Scientist: The target is a putative lactoylglutathione lyase from Bdellovibrio.

Target sequence: MSLLITSITINTSHLQGMLGFYRIIGFQFTASKVDKGSEVHRAVHNGVEFSLYSIQNPQRSQIPSLQLGFQITDLEKTVQELVKIPGAMCILDPTDMPDGKKAIVLDPDGHSIELCEL

Starting nanobody, numbered sequentially along the chain: QLQLQESGPGLVKPSETLSLTCTVSGGSIDNSDYVWGWIRQPPGKGLEWIGHIQYGKKPKYNPSLENRVTISVDTSKNQFSLKLSSVTAADTAVYYCARRQLGNGRVDHRGQGTLVTVSS

Folding the sequences together gives this model.
Amino acid sequence: MSLLITSITINTSHLQGMLGFYRIIGFQFTASKVDKGSEVHRAVHNGVEFSLYSIQNPQRSQIPSLQLGFQITDLEKTVQELVKIPGAMCILDPTDMPDGKKAIVLDPDGHSIELCEL
Amino acid sequence: QLQLQESGPGLVKPSETLSLTCTVSGGSIDNSDYVWGWIRQPPGKGLEWIGHIQYGKKPKYNPSLENRVTISVDTSKNQFSLKLSSVTAADTAVYYCARRQLGNGRVDHRGQGTLVTVSS
């Protein structure tokens, strides 16, 4: 069998905004509590677990370096909904590219999220 | 070689307007491959993206701030600016200016940051 990504975990101090952002992308989260009262929200899509962990005191001056890409349907509508989430912003509006339509949007933590239309 | 430097008052009274300028050297602000933006980090909290501007286009803002924020460009001085109106103590933060590559959204340069305190 070929290599598969099985999980992605993001620690966030912007939990509600991150939940809203990734729900719009297509994730369905289930909440649970972990030790010390921390929250984790887990979604599974196509065998990949995507998790958001709540943290309270992120490191100062840390710029997120992770970039994620997703294939979605109806890129224009998705971007319009994403930019309503507090902390989210569109960097590259939906644009025709040689290999498909693409947009770049920041999530509430500042990760650059590439969205490609099917 | 590219450098970004924030400047402006470090102390602002509540209800007034916070005003900062980012001076760009070693590169040109009218380069259409980049966007130019403002970020802040309140004490003990995560980074919050304020907004950005691509030369020749309308600025884009964080929806939580968009009714109070203005970002503008002055190409004759190779500068871009931030104005945030009606400030409160919640706007106390270290403010950074930054350049992002348009095609992937990554910050490739950032200023050293300037603390702005909102206090009577």

All structures and effects discussed here come from computation, not from experiment.

What does p.Gly105Asn do in the binder's CDR3?

Colleague: The backbone of Gly105 hydrogen-bonds to target Ser112. With asparagine, predicted affinity decreases sharply, so the starting design remains the reference. No reliable binding arrangement emerges. The loop may need glycine's small size or its unusual backbone freedom here.

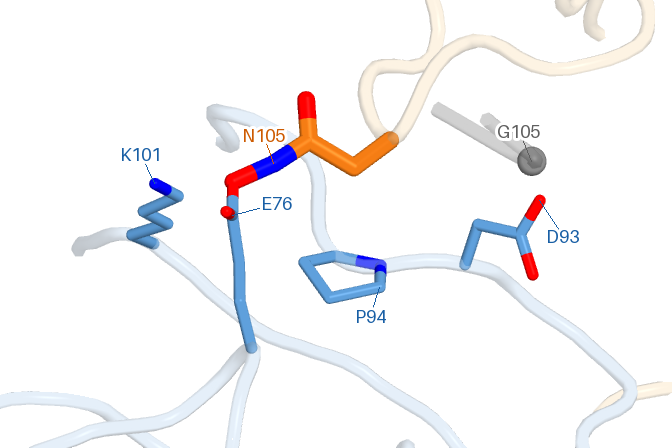
The p.Gly105Asn change, old side chain in gray superimposed on the new in orange, with target Glu76, Asp93, Pro94 and Lys101 in blue. Throughout, dashed lines are the polar contacts of just the one model drawn; the text goes by what most predictions agree on, which may be fewer bonds.

Scientist: What about p.Arg100Asn, in the same loop?

Colleague: Arg100 lies against target Ile91 and Leu106. Computed binding goes down a long way, and the binder cannot be placed with confidence. Asparagine is probably too short to cover the nonpolar surface that arginine reaches.

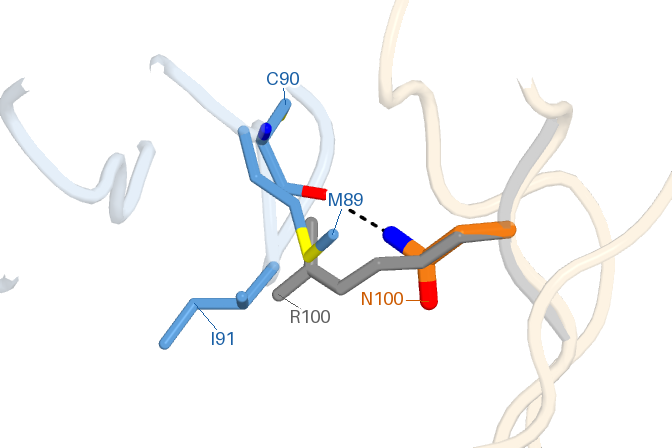
Superimposed binders for p.Arg100Asn, with target Met89, Cys90 and Ile91.

Scientist: How does p.Arg106Thr fare?

Colleague: Arg106, also in CDR3, only grazes target Gln67 and Ser112. Predicted affinity is about the same, and the reference keeps arginine. Threonine just brushes Ser112, which suggests that neither side chain contributes much.

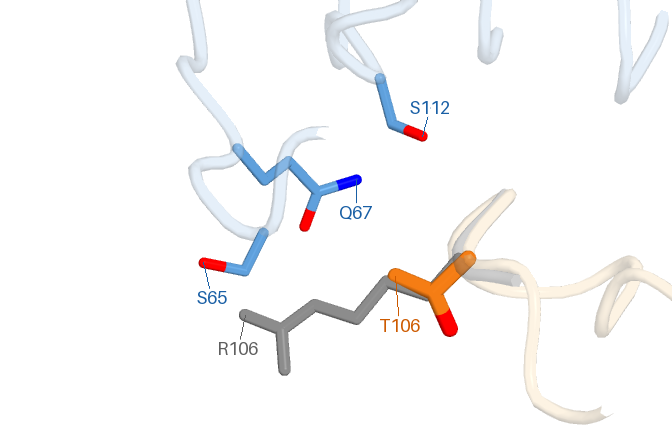
The p.Arg106Thr change, with target Ser65, Gln67 and Ser112.

Scientist: And p.Arg100Lys?

Colleague: This replaces the arginine on target Ile91 and Leu106 with another positive residue. The variant is far less likely to bind, by the model. Its placement is uncertain, but charge alone appears insufficient at this position.

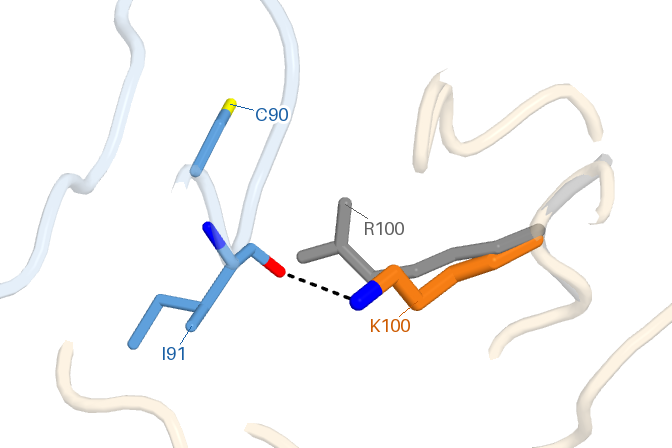
Superimposed binders for p.Arg100Lys, with target Cys90 and Ile91.

Scientist: What happens with p.Gly103Glu?

Colleague: Gly103 in CDR3 makes only glancing contact with target Lys102 and Ile104. Predicted affinity increases, and this variant becomes the reference. Glu103 forms a hydrogen bond from its backbone to target Lys102, while binder Asn62 gains contact with target Met89. Because the new bond uses the backbone, the benefit may come from a steadier loop more than from the negative charge.

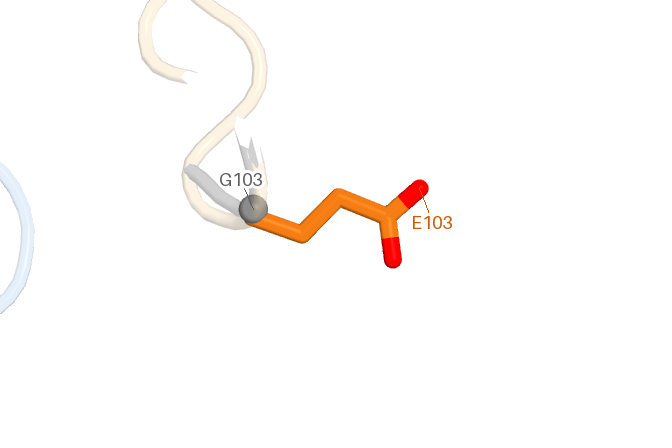
The binder at the site of p.Gly103Glu.

Scientist: With Glu103 in place, what does p.His52Tyr do?

Colleague: His52 in CDR2 rests on target Met89 and Ile91 and hydrogen-bonds to the backbone of Cys90. Predicted affinity is lower, so histidine stays. Tyrosine keeps the packing but loses the bond, plausibly because its larger ring has no polar atom in the same place. Binder Asn104 gains a backbone bond to target Ser112, but framework residues Trp49, Asn62 and Pro63 lose contact with target Ile63, Met89 and Pro86, respectively.

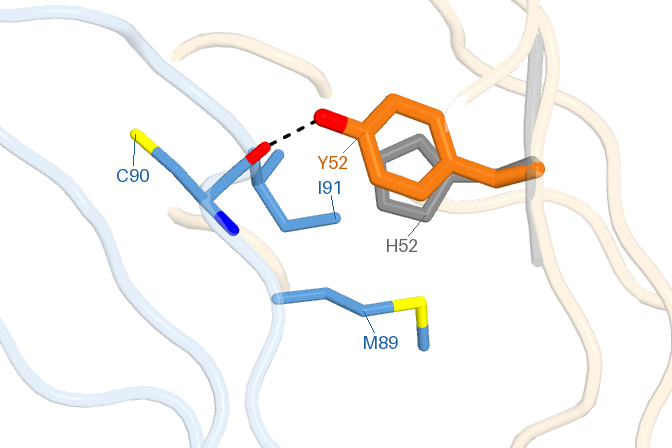
The p.His52Tyr change, with target Met89, Cys90 and Ile91.

Scientist: How does the round with p.Leu102Glu go?

Colleague: Leu102 in CDR3 nestles against target Ile91 and Leu92. The variant is expected to be a much weaker binder, and it yields no convincing complex. A likely reason is the cost of stripping water from a carboxylate to set it against two hydrophobic side chains.

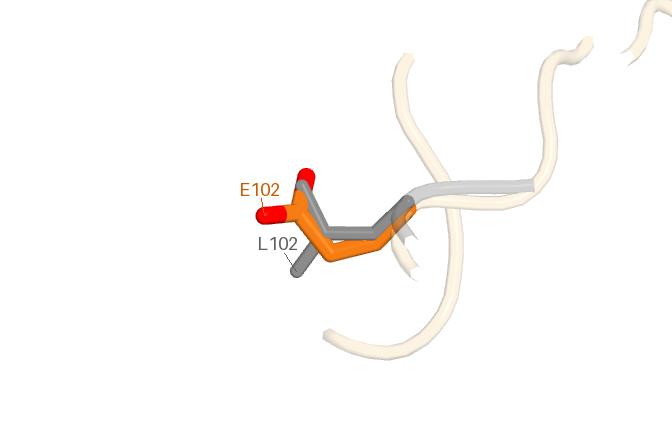
The binder at the site of p.Leu102Glu.

Scientist: What about reversing a charge with p.Glu103Arg?

Colleague: Glu103 has that backbone bond to target Lys102. Computed binding is essentially unchanged, and glutamate is retained. Arg103 only skims target Lys102 and Ile104. Binder Asn62 also leaves target Met89, and binder Arg100 loses a hydrogen bond that it makes to target Ser112 in the reference. Neither these contacts nor the negative charge seems essential.

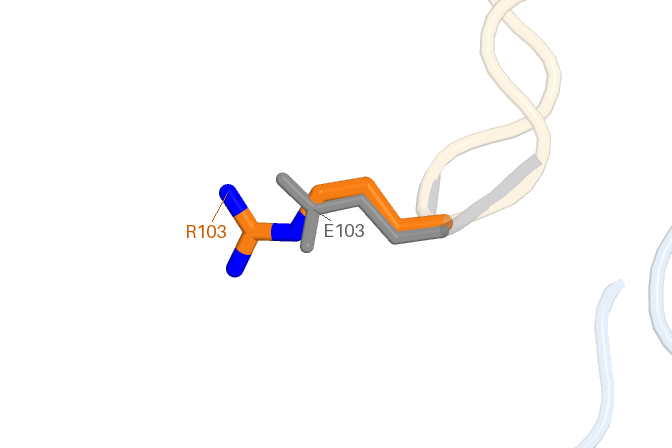
The binder at the site of p.Glu103Arg.

Scientist: What does p.Gly105Gln give?

Colleague: Gly105 still bonds through its backbone to target Ser112. Predicted affinity is far lower than for the reference. As with asparagine, there is no dependable pose, so a longer amide side chain seems no easier to accommodate.

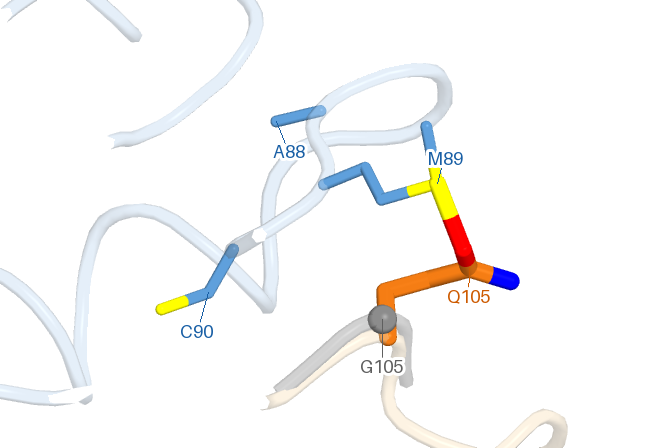
Superimposed binders for p.Gly105Gln, with target Ala88, Met89 and Cys90.

Scientist: And p.Arg100Lys, now alongside Glu103?

Colleague: In this reference, Arg100 touches target Ile91 and Leu106 and bonds to Ser112. Again, computed binding goes down steeply. Lysine holds both nonpolar contacts but lacks the bond. Binder Trp49 also loses target Ile63 and Gly110, and binder Arg110 loses Ile63. Arginine's broad, flat guanidinium group may help seat the surrounding interface in a way lysine's amine cannot.

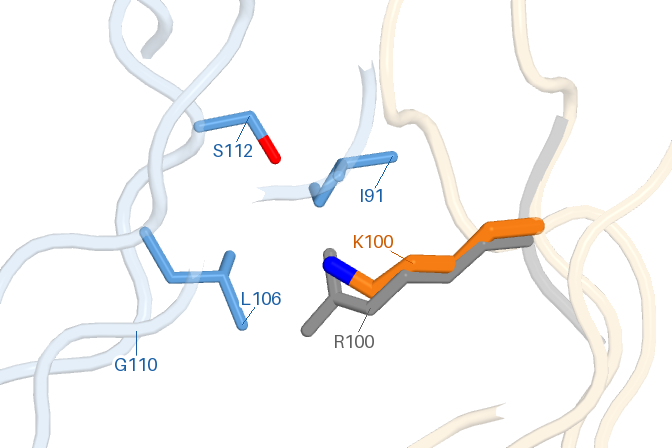
The p.Arg100Lys change, with target Ile91, Leu106, Gly110 and Ser112.

Scientist: How about p.Gly105Ala?

Colleague: That adds a methyl group to the glycine bonded to target Ser112. By the model, the variant is much less likely to bind. Ala105 meets target Ile91, but the backbone bond disappears, as do the contacts of binder Trp49 with target Gly110 and of binder His52 and Asn62 with target Met89. Even this small side chain apparently disturbs how the loop sits.

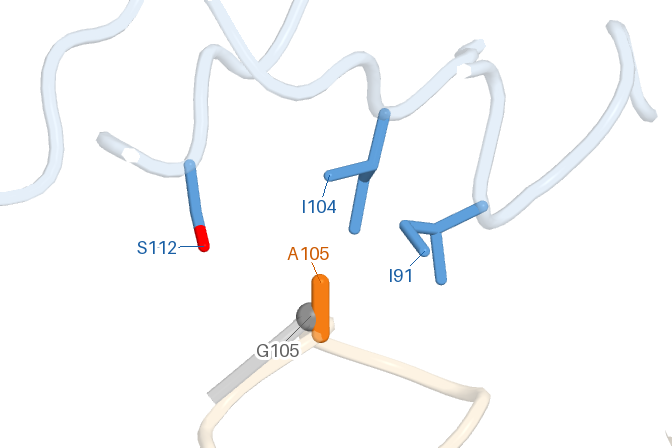
The p.Gly105Ala change, with target Ile91, Ile104 and Ser112.

Scientist: What comes of p.Gln101Asp?

Colleague: Gln101 in CDR3 has no consistent contact with the target. Predicted affinity decreases greatly, and the complex is no longer well defined. Direct contacts do not explain this, though glutamine might support the loop's shape between Arg100 and Leu102.

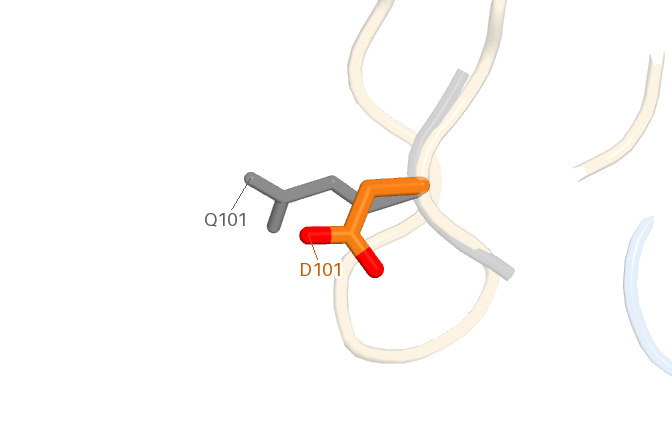
The binder at the site of p.Gln101Asp.

Scientist: And p.Val107Thr?

Colleague: Val107 in CDR3 sits against target Ile63. Computed binding goes down. Threonine still reaches Ile63, but binder Asn62 loses target Met89 and binder Arg100 loses target Ile91. Valine and threonine have similar shapes, so the likely cost is a hydroxyl group in a nonpolar spot.

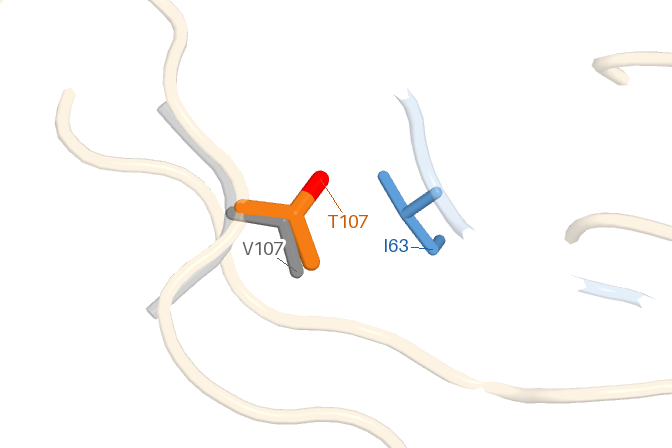
The p.Val107Thr change, with target Ile63.

Scientist: Over in CDR1, what does p.Val35Ile do?

Colleague: Val35 scarcely reaches target Ile91. The variant is expected to be a weaker binder. Isoleucine makes fuller contact with Ile91, but binder Asn62, Glu103 and Arg110 lose their interactions with target Met89, Lys102 and Ile63, respectively. The extra bulk may improve one local fit while nudging the rest out of place.

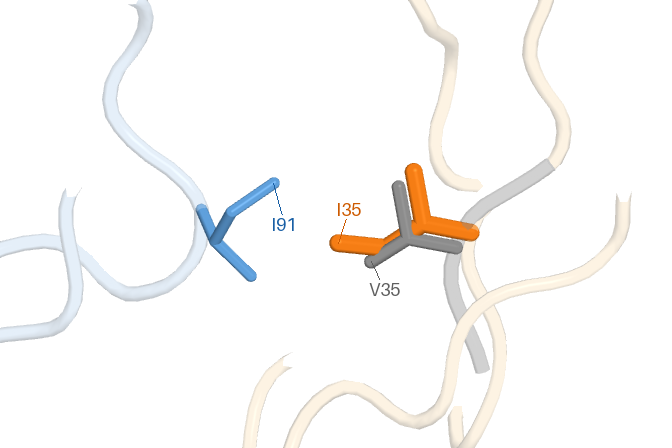
The p.Val35Ile change, with target Ile91.

Scientist: What is the result for p.Arg106Tyr?

Colleague: Arg106 still lies at the edge of contact with target Gln67 and Ser112. Predicted affinity holds roughly level, and the reference stands. Tyrosine finds no lasting partner on the target, so little seems to be gained or lost.

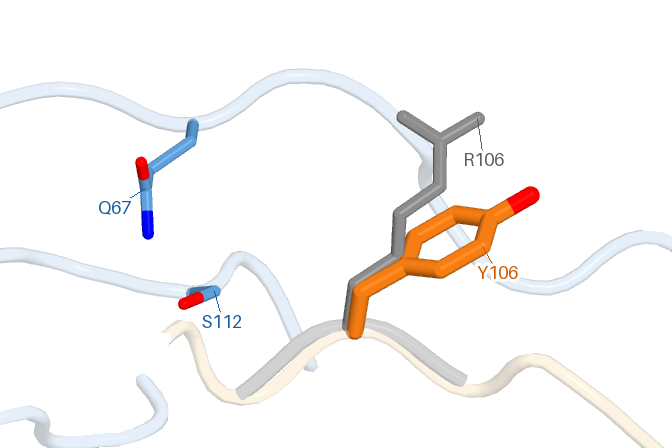
The p.Arg106Tyr change, with target Gln67 and Ser112.

Scientist: How does p.Asn104Gly turn out?

Colleague: Asn104 in CDR3 uses its backbone to hydrogen-bond to target Gln67. Predicted affinity is much lower, with no trustworthy placement of the binder. Glycine could in principle make the same bond, so the problem may be a loop too flexible to present it.

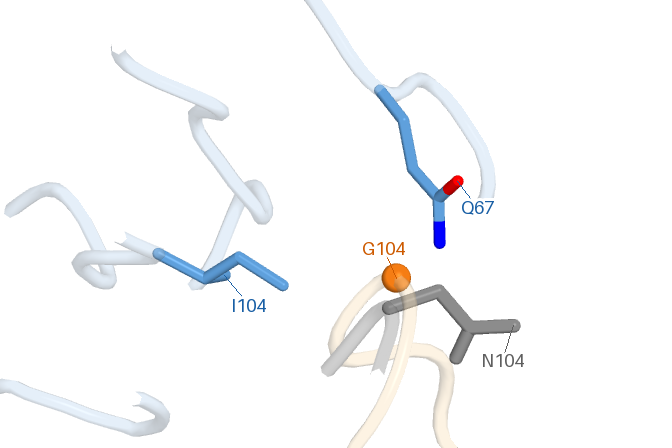
The p.Asn104Gly change, with target Gln67 and Ile104.

Scientist: What about p.Val107Met?

Colleague: This is the valine on target Ile63 again. Computed binding goes down markedly. Methionine keeps that contact, and binder Val35 settles against target Ile91, but binder Trp49 loses Ile63. Binder Asn62 and Arg100 also lose their links to target Met89 and Ser112, respectively. The longer side chain probably crowds the site, which, together with the threonine round, suggests that both size and polarity matter.

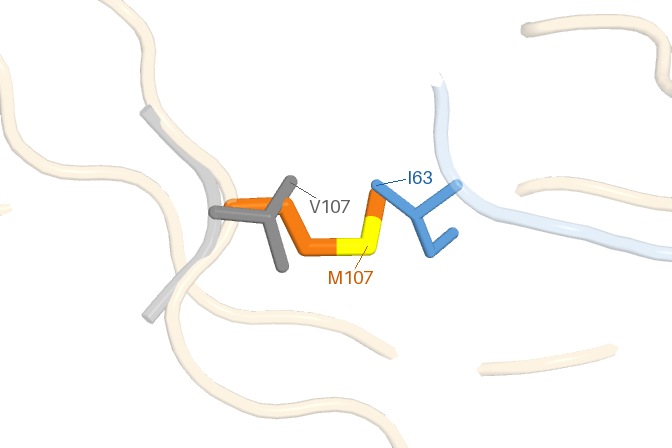
The p.Val107Met change, with target Ile63.

Scientist: And p.Arg106Leu?

Colleague: Arg106 has only its marginal contacts with target Gln67 and Ser112. Predicted affinity is higher, and this becomes the reference, with Glu103 carried along. The binder's new leucine lies against target Ser65 and Leu66, and binder Asn104 adds a backbone bond to target Ser112. Binder Arg100 and Gly105 lose their bonds to that serine, and Glu103 loses its bond to target Lys102. Leucine seems to fit a patch that arginine, threonine and tyrosine leave unused.

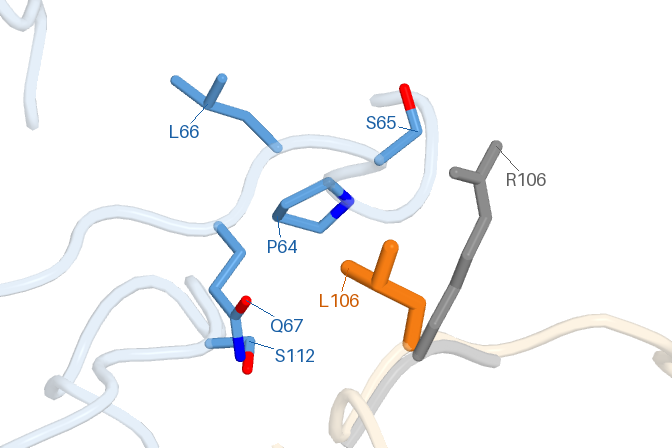
The p.Arg106Leu change, with target Pro64, Ser65, Leu66, Gln67 and Ser112.

Scientist: What does p.Asp30Thr do?

Colleague: Asp30 in CDR1 makes no persistent contact with the target. Computed binding stays about where it is, and aspartate is kept. Threonine does not engage the target either, consistent with a position outside the interface.

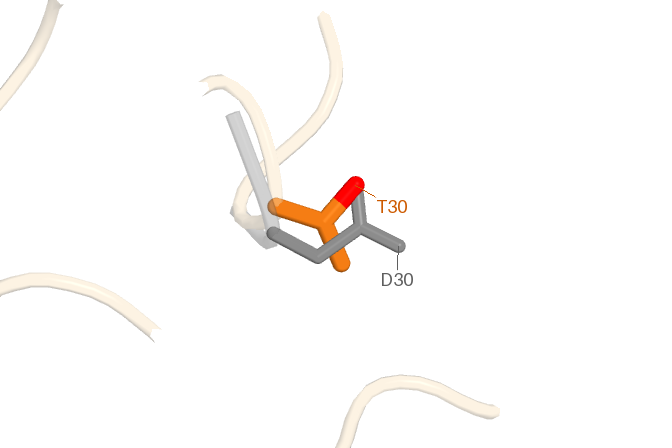
The binder at the site of p.Asp30Thr.

Scientist: Which design is best overall?

Colleague: The one carrying p.Gly103Glu/p.Arg106Leu. Its predicted affinity is far higher than the starting design's, although confidence in its modelled interface is only moderate.

Its sequence is: QLQLQESGPGLVKPSETLSLTCTVSGGSIDNSDYVWGWIRQPPGKGLEWIGHIQYGKKPKYNPSLENRVTISVDTSKNQFSLKLSSVTAADTAVYYCARRQLENGLVDHRGQGTLVTVSS

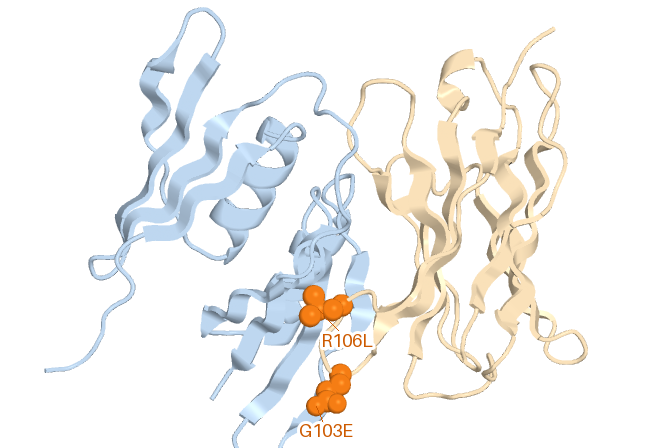
The whole complex, with the target in pale blue, the binder in pale orange and the p.Gly103Glu/p.Arg106Leu side chains as orange spheres.

Scientist: So what does this target want from a binder?

Colleague: The predictions favor a close fit over its hydrophobic surface, using both framework and loops. Target Ile91 is met by binder His52, Arg100 and Leu102, and target Ile63 by binder Ile39, Leu47, Trp49, Val107 and Arg110. Trp49 also covers target Met89 and Leu106. Polar contacts accompany this packing: binder His52 and Asn62 bond to the backbones of target Cys90 and Gly87, and binder Lys60 forms a salt bridge with target Asp93.

On the binder, the model prefers histidine at 52, arginine at 100, leucine at 102 and 106, and compact valines at 35 and 107. It also favors keeping Gln101, Asn104 and Gly105, probably for a loop shape that brings the backbone to target Gln67 and Ser112. At 103, glutamate is favored over glycine, and arginine does about as well as glutamate.

The predictions argue against any side chain at 105, an acidic residue at 101 or 102, glycine at 104, lysine or asparagine at 100, a polar group at 107, and extra bulk at 35, 52 or 107.